Biochemist: Which surface of the target does this nanobody cover?

Structural biologist: A largely helical face of a bacterial PIN domain-containing protein, plus an adjoining loop. Exposed hydrophobic side chains lie there among acidic residues and arginines.

Biochemist: I number each chain sequentially, without an antibody scheme.

The target is: MPDKQVFVLDANIIVSAVLLPRSLTRKAFDKVLRDGEIVVSEAVVNELDEVLRRPKLNNYVHEEERIQFLMMLLRESRIVRGNRVVEDCRDPKDNKYLELALEAGANCILSGDKDLLVLHPYHGIKIRNPQQFLDGE

The starting binder is: EVQLVESGGGLVQPGGSLRLSCTASGMSSRFYIMGWYRQAPGNQRELAATIFSNGGTVYADSVKGRFTISRDKNTVYLQMNSLKPEDTAVYYCHLFLLSESRRFKEYWGQGTQVTVSS

The two are predicted to dock like this:
């Protein structure tokens, strides 16, 4: 059986894809859906929910559309649970992406965050921004 | 098997109040988004309000400040105050639930009619 690629996306990648449908980040998001499967944890979903409800985003997309996007994303995703704990990221809030990626056996974390990008490769897991991902890196 | 039981609809005068309830049974997880969508004749079904299992709420702009969503265990309530004729619709309970298969599934109630008329 062909192995599907397993992806972790940070919340800002997802938010940017929602807000800017013609962006480089949206192109990367769409390629992820073609190439494999998005995994999320409950911690990541809670963060996505919080971020997508921020009033600032009302300037771009109505709150109800953002929740519909979250539900669409979750329909396409697999939930991964685990108890792995790491502290390798300079920003402690971002350790959940590393924990999820390790638990899921992810191939790639898609992120624009320098604190995550600097950790590439992380135990064999790629950490790439949208441009790097689209370029095949 | 997950089942949703709605109640609380009815006929009310403009400015009145109603309280909808929706009880979910058979839930295998406590990780969900639950709430109400509404559909007026000739329109598409639209969001009214949702509550996430973490307590976060979302309201459509058209109901913000007048409707309050809350929960108690498996039951979600929609308190509808200052009702307007424009709120007339069938209100459907919606549950978006993390299942044992590690995927989200959706469930819909049968719908309850809310009519706001003088």
């Amino acid at each position: 059986m062909p192995d599907k690629q397993v992806f972790v996306l940070d919340a800002n990648i997802i938010v940017s894809a929602v807000l800017l449908p013609r962006s480089l980040t949206r192109k990367a998001f769409d390629k992820v859906l073609r190439d494999g499967e998005i995994v999320v944890s409950e911690a990541v979903v809670n963060e996505l929910d919080e971020v997508l409800r921020r009033p600032k985003l009302n300037n771009y997309v109505h709150e109800e559309e953002r929740i519909q996007f979250l539900m669409m994303l979750l329909r396409e995703s697999r939930i991964v649970r685990g108890n792995r704990v790491v502290e390798d990221c300079r920003d402690p809030k971002d350790n959940k992406y590393l924990e999820l990626a390790l638990e899921a056996g992810a191939n790639c974390i898609l992120s624009g965050d320098k604190d995550l990008l600097v950790l590439h490769p992380y135990h064999g897991i790629k950490i790439r921004n949208p441009q790097q991902f689209l370029d095949g890196e | 098997e997950v089942q949703l039981v709605e109640s609380g609809g009815g006929l009310v005068q403009p400015g009145g109040s109603l309280r909808l309830s929706c009880t979910a049974s058979g839930m295998s997880s406590r990780f969900y988004i639950m709430g109400w969508y509404r559909q007026a004749p000739g329109n598409q079904r639209e969001l009214a309000a949702t509550i996430f299992s973490n307590g976060g709420t979302v309201y459509a702009d058209s109901v913000k400040g007048r409707f309050t969503i809350s929960r108690d265990k498996n039951t979600v309530y929609l308190q509808m105050n200052s009702l307007k004729p424009e709120d007339t619709a069938v209100y459907y309970c919606h549950l978006f639930l993390l299942s044992e298969s590690r995927r989200f599934k959706e469930y819909w109630g049968q719908g309850t009619q809310v009519t706001v008329s003088s």

Structural biologist: The structures and binding outcomes are all computed, with no measured affinities behind them. Each mutant is built on the incumbent, the best binder so far, and compared with it.

Biochemist: What is the expected outcome of glutamate in place of Thr57 and phenylalanine in place of Leu98?

Structural biologist: Probably unchanged binding, so the incumbent stays. In CDR2, either residue at 57 only grazes the target. In CDR3, position 98 trades packing on target Ile79 for Glu42 and Val45, perhaps an even exchange.

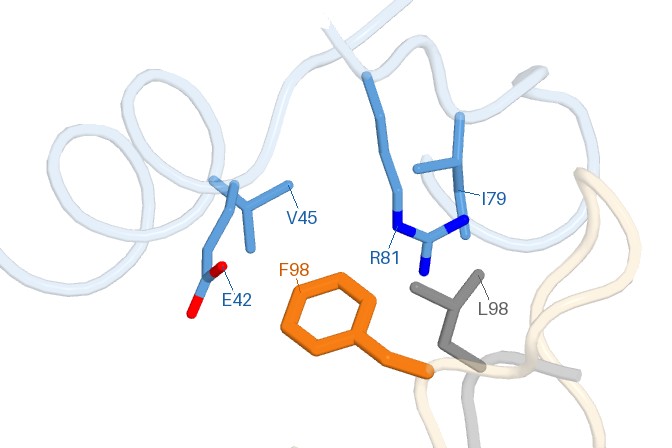
Phenylalanine (orange) in place of Leu98 (gray), with target Glu42, Val45 and Ile79 (blue). Only one of the repeated predictions is pictured each time, with dashes for its possible hydrogen bonds; some don't hold up in repeat predictions, and the text doesn't count them.

Biochemist: What do glycine in place of Arg102 and aspartate in place of Glu106 do to binding?

Structural biologist: They are predicted to strengthen it, and this CDR3 mutant becomes the incumbent. Glycine gives up packing but keeps the backbone hydrogen bond to target Ile79, and removes a positive charge beside target Arg81. Aspartate preserves the salt bridge to target Arg75. Reduced repulsion may help, though neither mutation is tested alone.

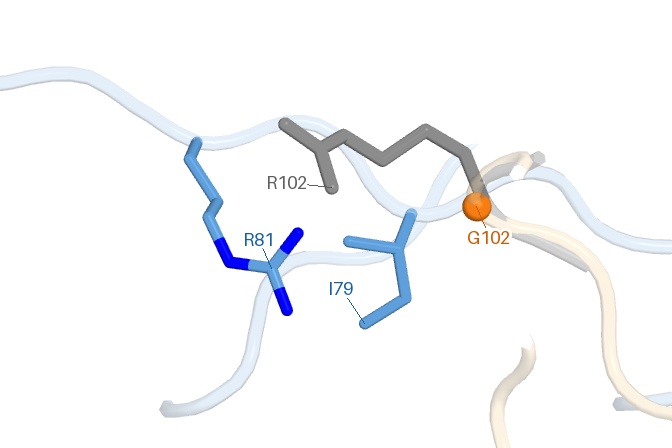
Glycine in place of Arg102, with target Ile79 and Arg81.

Biochemist: Is the binder improved by leucine in place of Val58?

Structural biologist: It appears not; predicted binding is similar, and valine stays. This CDR2 position already rests against target Glu63 and Ile67. Leucine also reaches Glu64, to no evident benefit.

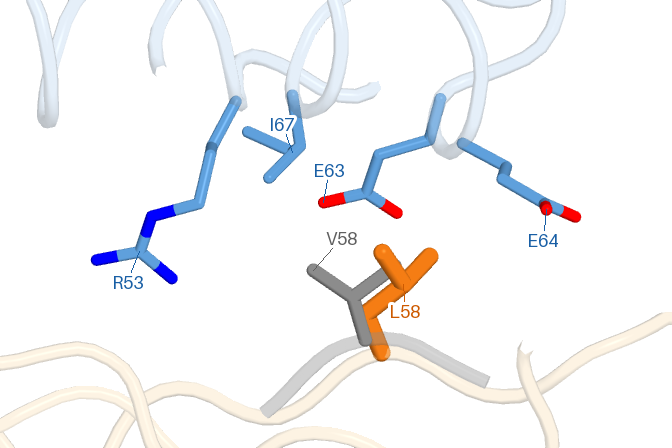
Leucine in place of Val58, with target Glu63, Glu64 and Ile67.

Biochemist: Say what arginine in place of both His94 and Gly102 does to the interaction.

Structural biologist: It loosens the modelled interaction greatly. Arg102 regains packing on target Ile79 but again brings like charge near Arg81. At the base of CDR3, Arg94 only skims target Met71, as histidine does, and also Gln68. Repulsion may contribute, but the two effects cannot be separated.

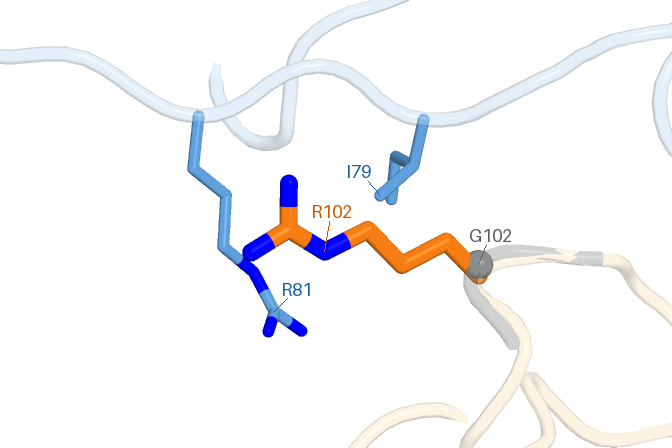
Arginine in place of Gly102, with target Ile79 and Arg81.

Biochemist: With valine in place of Gly56 and tyrosine in place of Phe96, do we lose affinity?

Structural biologist: Yes, predicted affinity falls sharply, and no reliable bound arrangement emerges. In the incumbent, Gly56 of CDR2 brushes target Arg53, while Phe96 of CDR3 lies against target Met71, Leu74 and Arg75. A hydroxyl might suit that greasy patch poorly, or valine might strain CDR2.

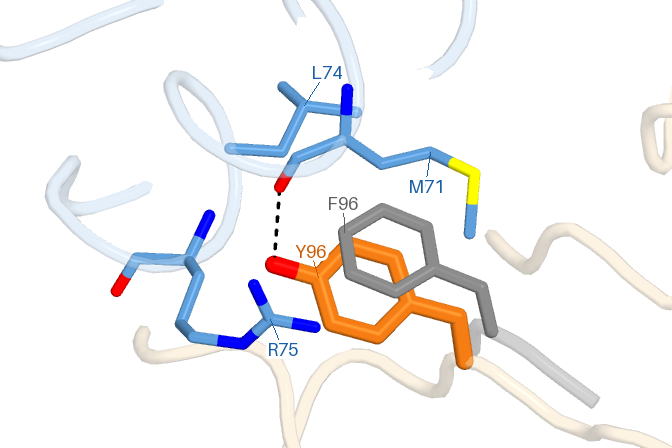
Tyrosine in place of Phe96, with target Met71, Leu74 and Arg75.

Biochemist: What should we expect from tyrosine in place of Phe52 and arginine in place of Val58?

Structural biologist: Probably much diminished binding, despite new polar contacts where the old residues only pack. Tyr52 hydrogen-bonds to target Asp49, and Arg58 forms salt bridges with target Asp49 and Glu63. However, Arg58 also approaches the positive target Arg53, and binder Asn54 loses its bond to Asp49. Those costs may outweigh the gains.

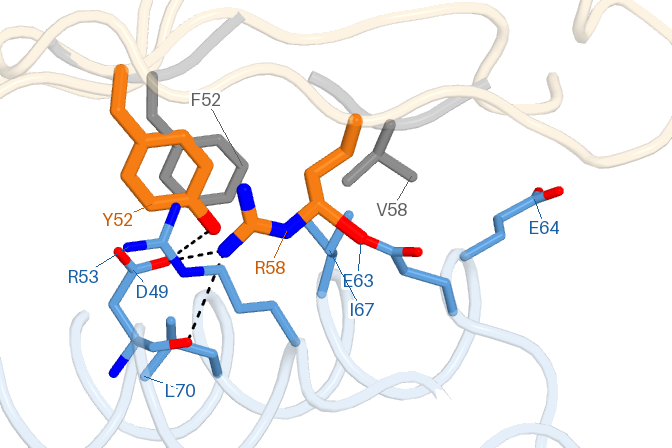
Arginine in place of Val58 and tyrosine in place of Phe52, with target Asp49, Arg53 and Glu63.

Biochemist: What do methionine in place of Gly56 and asparagine in place of Phe104 do?

Structural biologist: They weaken predicted binding severely. Methionine adds packing on target Asp49 and Arg53. In CDR3, asparagine exchanges the ring's contact with target Leu74 for hydrogen bonds to the backbone of Leu74, Arg75 and Ser77. Binder framework contacts with target Glu64 and Gln68 also disappear. Losing the ring is one plausible cause.

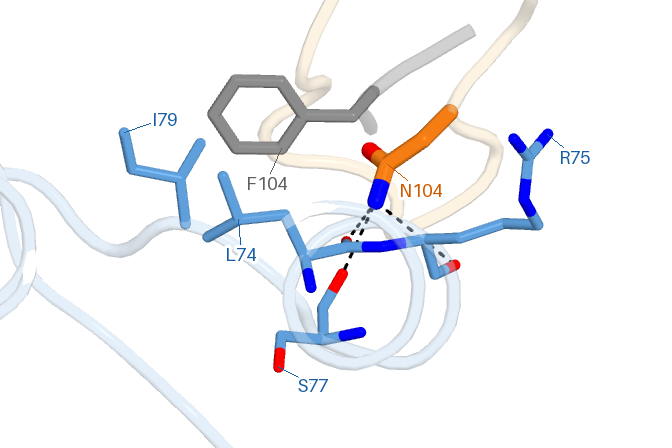
Asparagine in place of Phe104, with target Leu74, Arg75 and Ser77.

Biochemist: Is the binder improved by tryptophan in place of Phe104?

Structural biologist: It appears not; computed binding worsens. Both rings lean on target Leu74, but Phe31 in binder CDR1 loses touch with target Val45. The larger ring may shift how the binder sits.

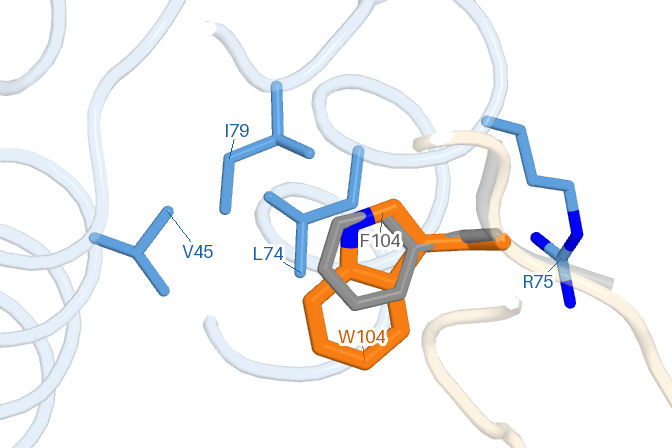
Tryptophan in place of Phe104, with target Val45 and Leu74.

Biochemist: Say what tyrosine in place of His94 does to the interaction.

Structural biologist: It is expected to loosen it. Tyrosine presses against target Met71, which histidine hardly reaches. Binder Asn54 gains a hydrogen bond to target Arg53, while binder Tyr37 loses one to target Gln68. These contacts don't clearly explain the decline.

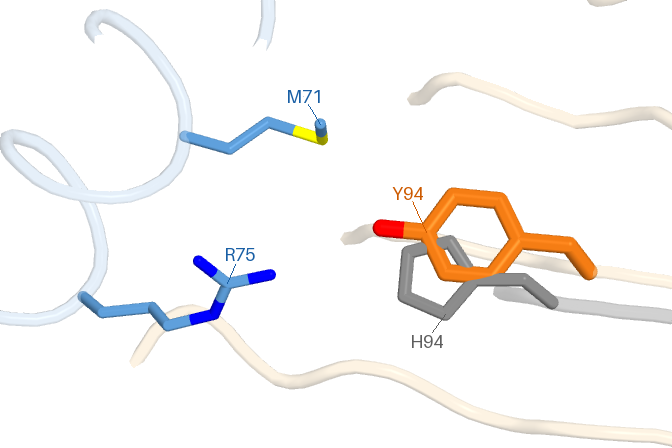
Tyrosine in place of His94, with target Met71 and Arg75.

Biochemist: If we put tryptophan in place of both Phe96 and Gly102, do we lose affinity?

Structural biologist: Yes, a large loss is predicted, and the binder cannot be placed with confidence. The added bulk might disrupt Phe96's former seat on target Met71 and Leu74, or the backbone pairing with target Ile79, but there are no trustworthy new contacts to check.

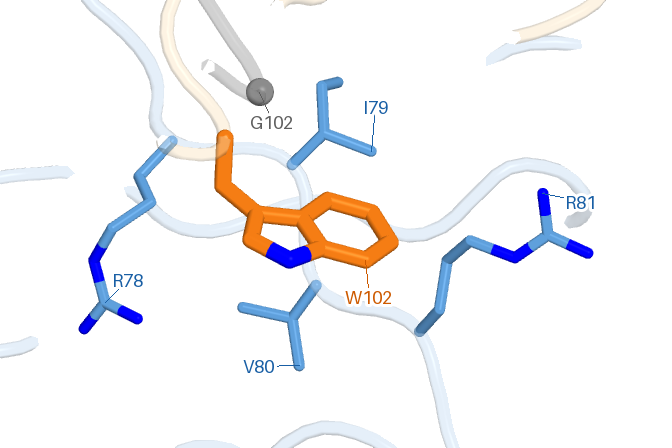
Tryptophan in place of Gly102, with target Arg78, Ile79 and Arg81.

Biochemist: What is the expected outcome of serine in place of Phe104?

Structural biologist: Probably greatly diminished binding. Serine bonds to the backbone of target Leu74 and touches Arg75, but the ring's packing on Leu74 is gone. Backbone pairing with target Ile79 moves from binder Gly102 to Ser99, and binder Arg103 loses its salt bridge to target Glu37. I infer that phenylalanine helps hold CDR3 in register.

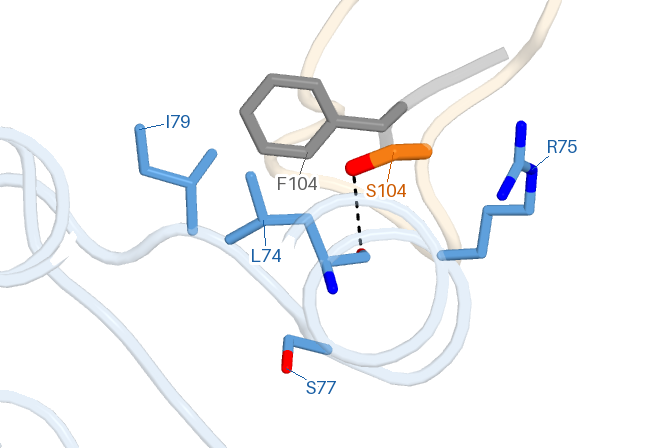
Serine in place of Phe104, with target Leu74, Arg75 and Ile79.

Biochemist: What does isoleucine in place of Asn54 do to binding?

Structural biologist: Nothing notable; predicted binding holds steady, and asparagine stays. This CDR2 position swaps a hydrogen bond to target Asp49 for packing against target Asn46, which may compensate.

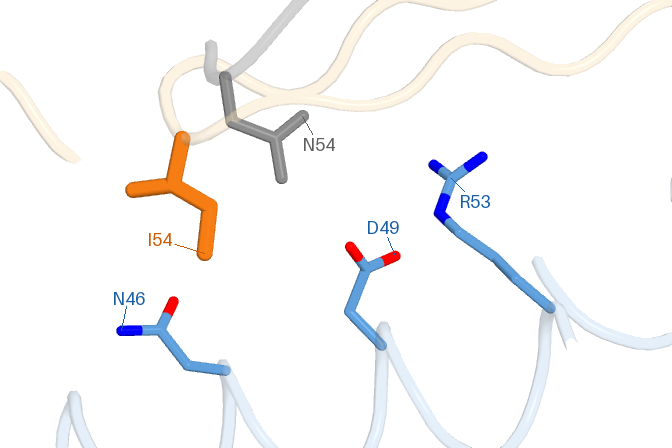
Isoleucine in place of Asn54, with target Asn46 and Asp49.

Biochemist: Is the binder improved by isoleucine in place of Phe31 and tyrosine in place of Phe96?

Structural biologist: It appears not; modelled binding is far worse, with no dependable complex. The incumbent's Phe31 covers target Val45 and Asp49, so both mutations alter packing residues. Both mutants carrying Tyr96 fare badly, which casts suspicion on the hydroxyl without isolating it.

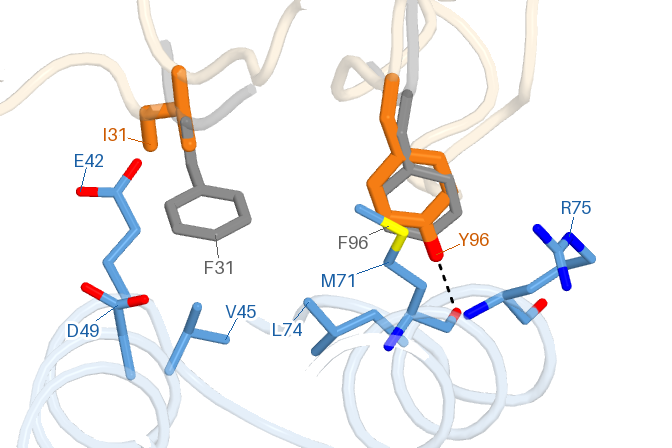
Tyrosine in place of Phe96 and isoleucine in place of Phe31, with target Val45, Asp49, Met71 and Leu74.

Biochemist: Say what threonine in place of Val58 does to the interaction.

Structural biologist: It tightens the predicted interaction greatly, giving a new incumbent. Threonine keeps valine's packing on target Glu63 and Ile67 and adds a hydrogen bond to Arg53. The backbones of binder Thr57 and Tyr59 gain bonds to target Arg53 and Glu63 respectively, although binder Tyr37 loses its bond to target Gln68. A hydroxyl on a valine-sized side chain seems to suit these charged surroundings better than leucine's extra bulk.

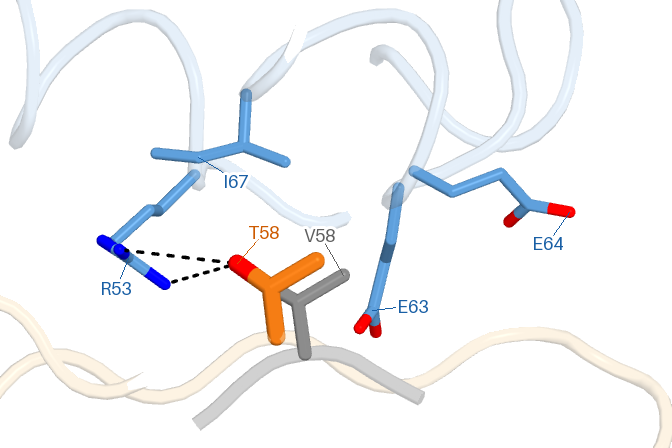
Threonine in place of Val58, with target Arg53, Glu63 and Ile67.

Biochemist: With histidine in place of Thr50 and serine in place of Phe52, do we lose affinity?

Structural biologist: No, we are predicted to gain it, and both CDR2 mutations join the incumbent. Histidine settles against target Ile67, which threonine scarcely meets. Serine replaces the ring's packing on target Val45 and Asp49 with a hydrogen bond to Asp49, and binder Thr58 gains one to target Glu63. A small donor plausibly suits the aspartate, but the credit belongs to the pair.

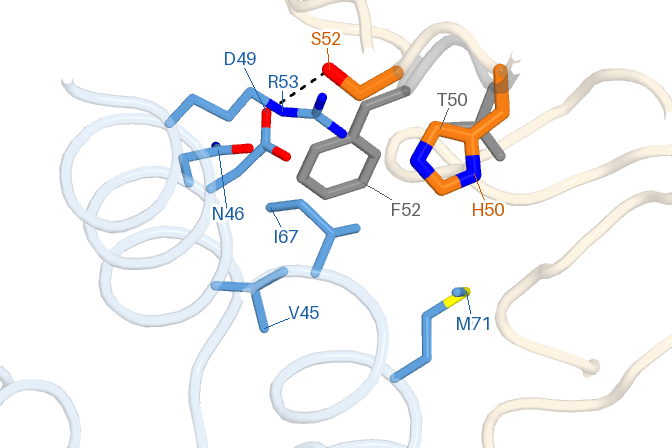
Serine in place of Phe52 and histidine in place of Thr50, with target Val45, Asp49 and Ile67.

Biochemist: What should we expect from leucine in place of Phe96 and tryptophan in place of Phe104?

Structural biologist: Probably diminished binding. Leucine keeps contact with target Met71 and Leu74 but not Arg75. Tryptophan still meets Leu74, while binder Arg103 loses its bond to the backbone of target Ser77. Trp104 is unfavorable alone in an earlier incumbent, so leucine's share is uncertain.

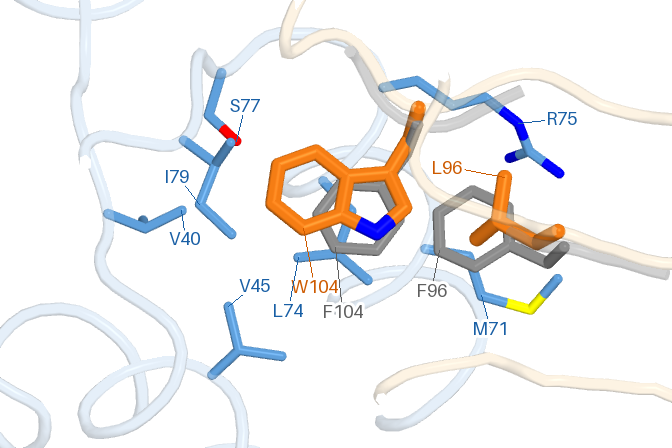
Tryptophan in place of Phe104 and leucine in place of Phe96, with target Met71, Leu74 and Arg75.

Biochemist: What does arginine in place of Ser29 do to binding?

Structural biologist: Nothing notable; computed binding holds, and the incumbent stays. Neither residue at this CDR1 position makes a lasting contact with the target, which probably explains it.

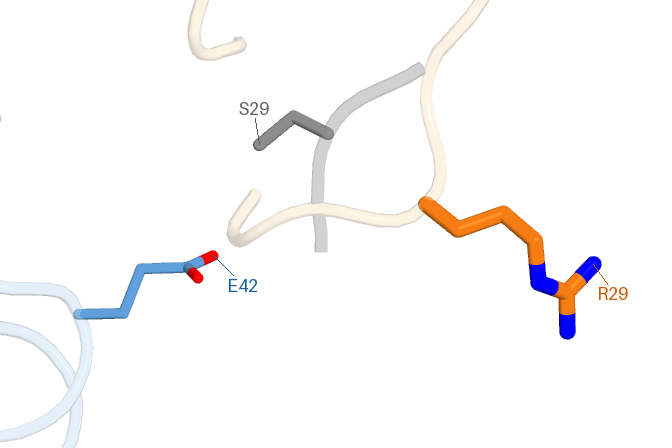
Arginine in place of Ser29, with target Glu42.

Biochemist: Which design comes out best overall?

Structural biologist: The one carrying His50, Ser52, Thr58, Gly102 and Asp106. It is predicted to bind far better than the starting binder, with a confidently modelled interface.

Its sequence is: EVQLVESGGGLVQPGGSLRLSCTASGMSSRFYIMGWYRQAPGNQRELAAHISSNGGTTYADSVKGRFTISRDKNTVYLQMNSLKPEDTAVYYCHLFLLSESGRFKDYWGQGTQVTVSS

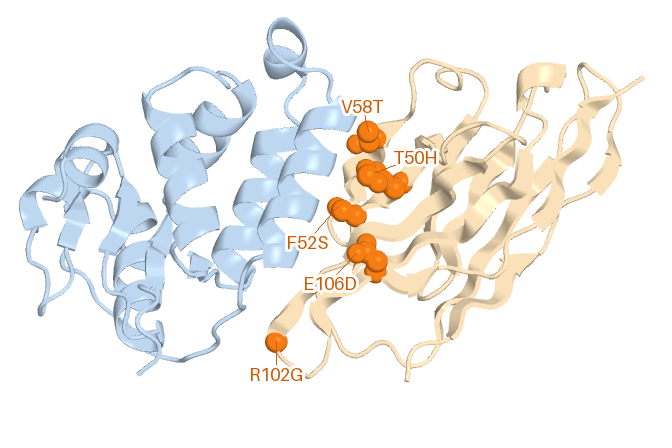
The final complex, with the target pale blue, the binder pale orange and the side chains that differ from the start as orange spheres.

Biochemist: So what does this target want from a binder?

Structural biologist: The predictions favor phenylalanine at binder positions 96 and 104, over the hydrophobic patch around target Leu74, with the cleaner evidence at 104. Nearby, they favor glycine at 102, pairing with the backbone of target Ile79, and an acidic residue at 106 facing target Arg75. Binder Phe31 covers target Val45, and binder Arg103 pairs with target Glu37.

In CDR2 they favor compact polar side chains, above all threonine at 58, bonding to target Arg53 and Glu63. Serine at 52 and histidine at 50 help as a pair, meeting target Asp49 and Ile67.

They disfavor a small polar residue or a larger ring at 104, and tyrosine at 94. Less certainly, since these come only in paired mutations, they disfavor bigger aromatics at 96 and arginine at 58 or 102, beside the target's own arginines.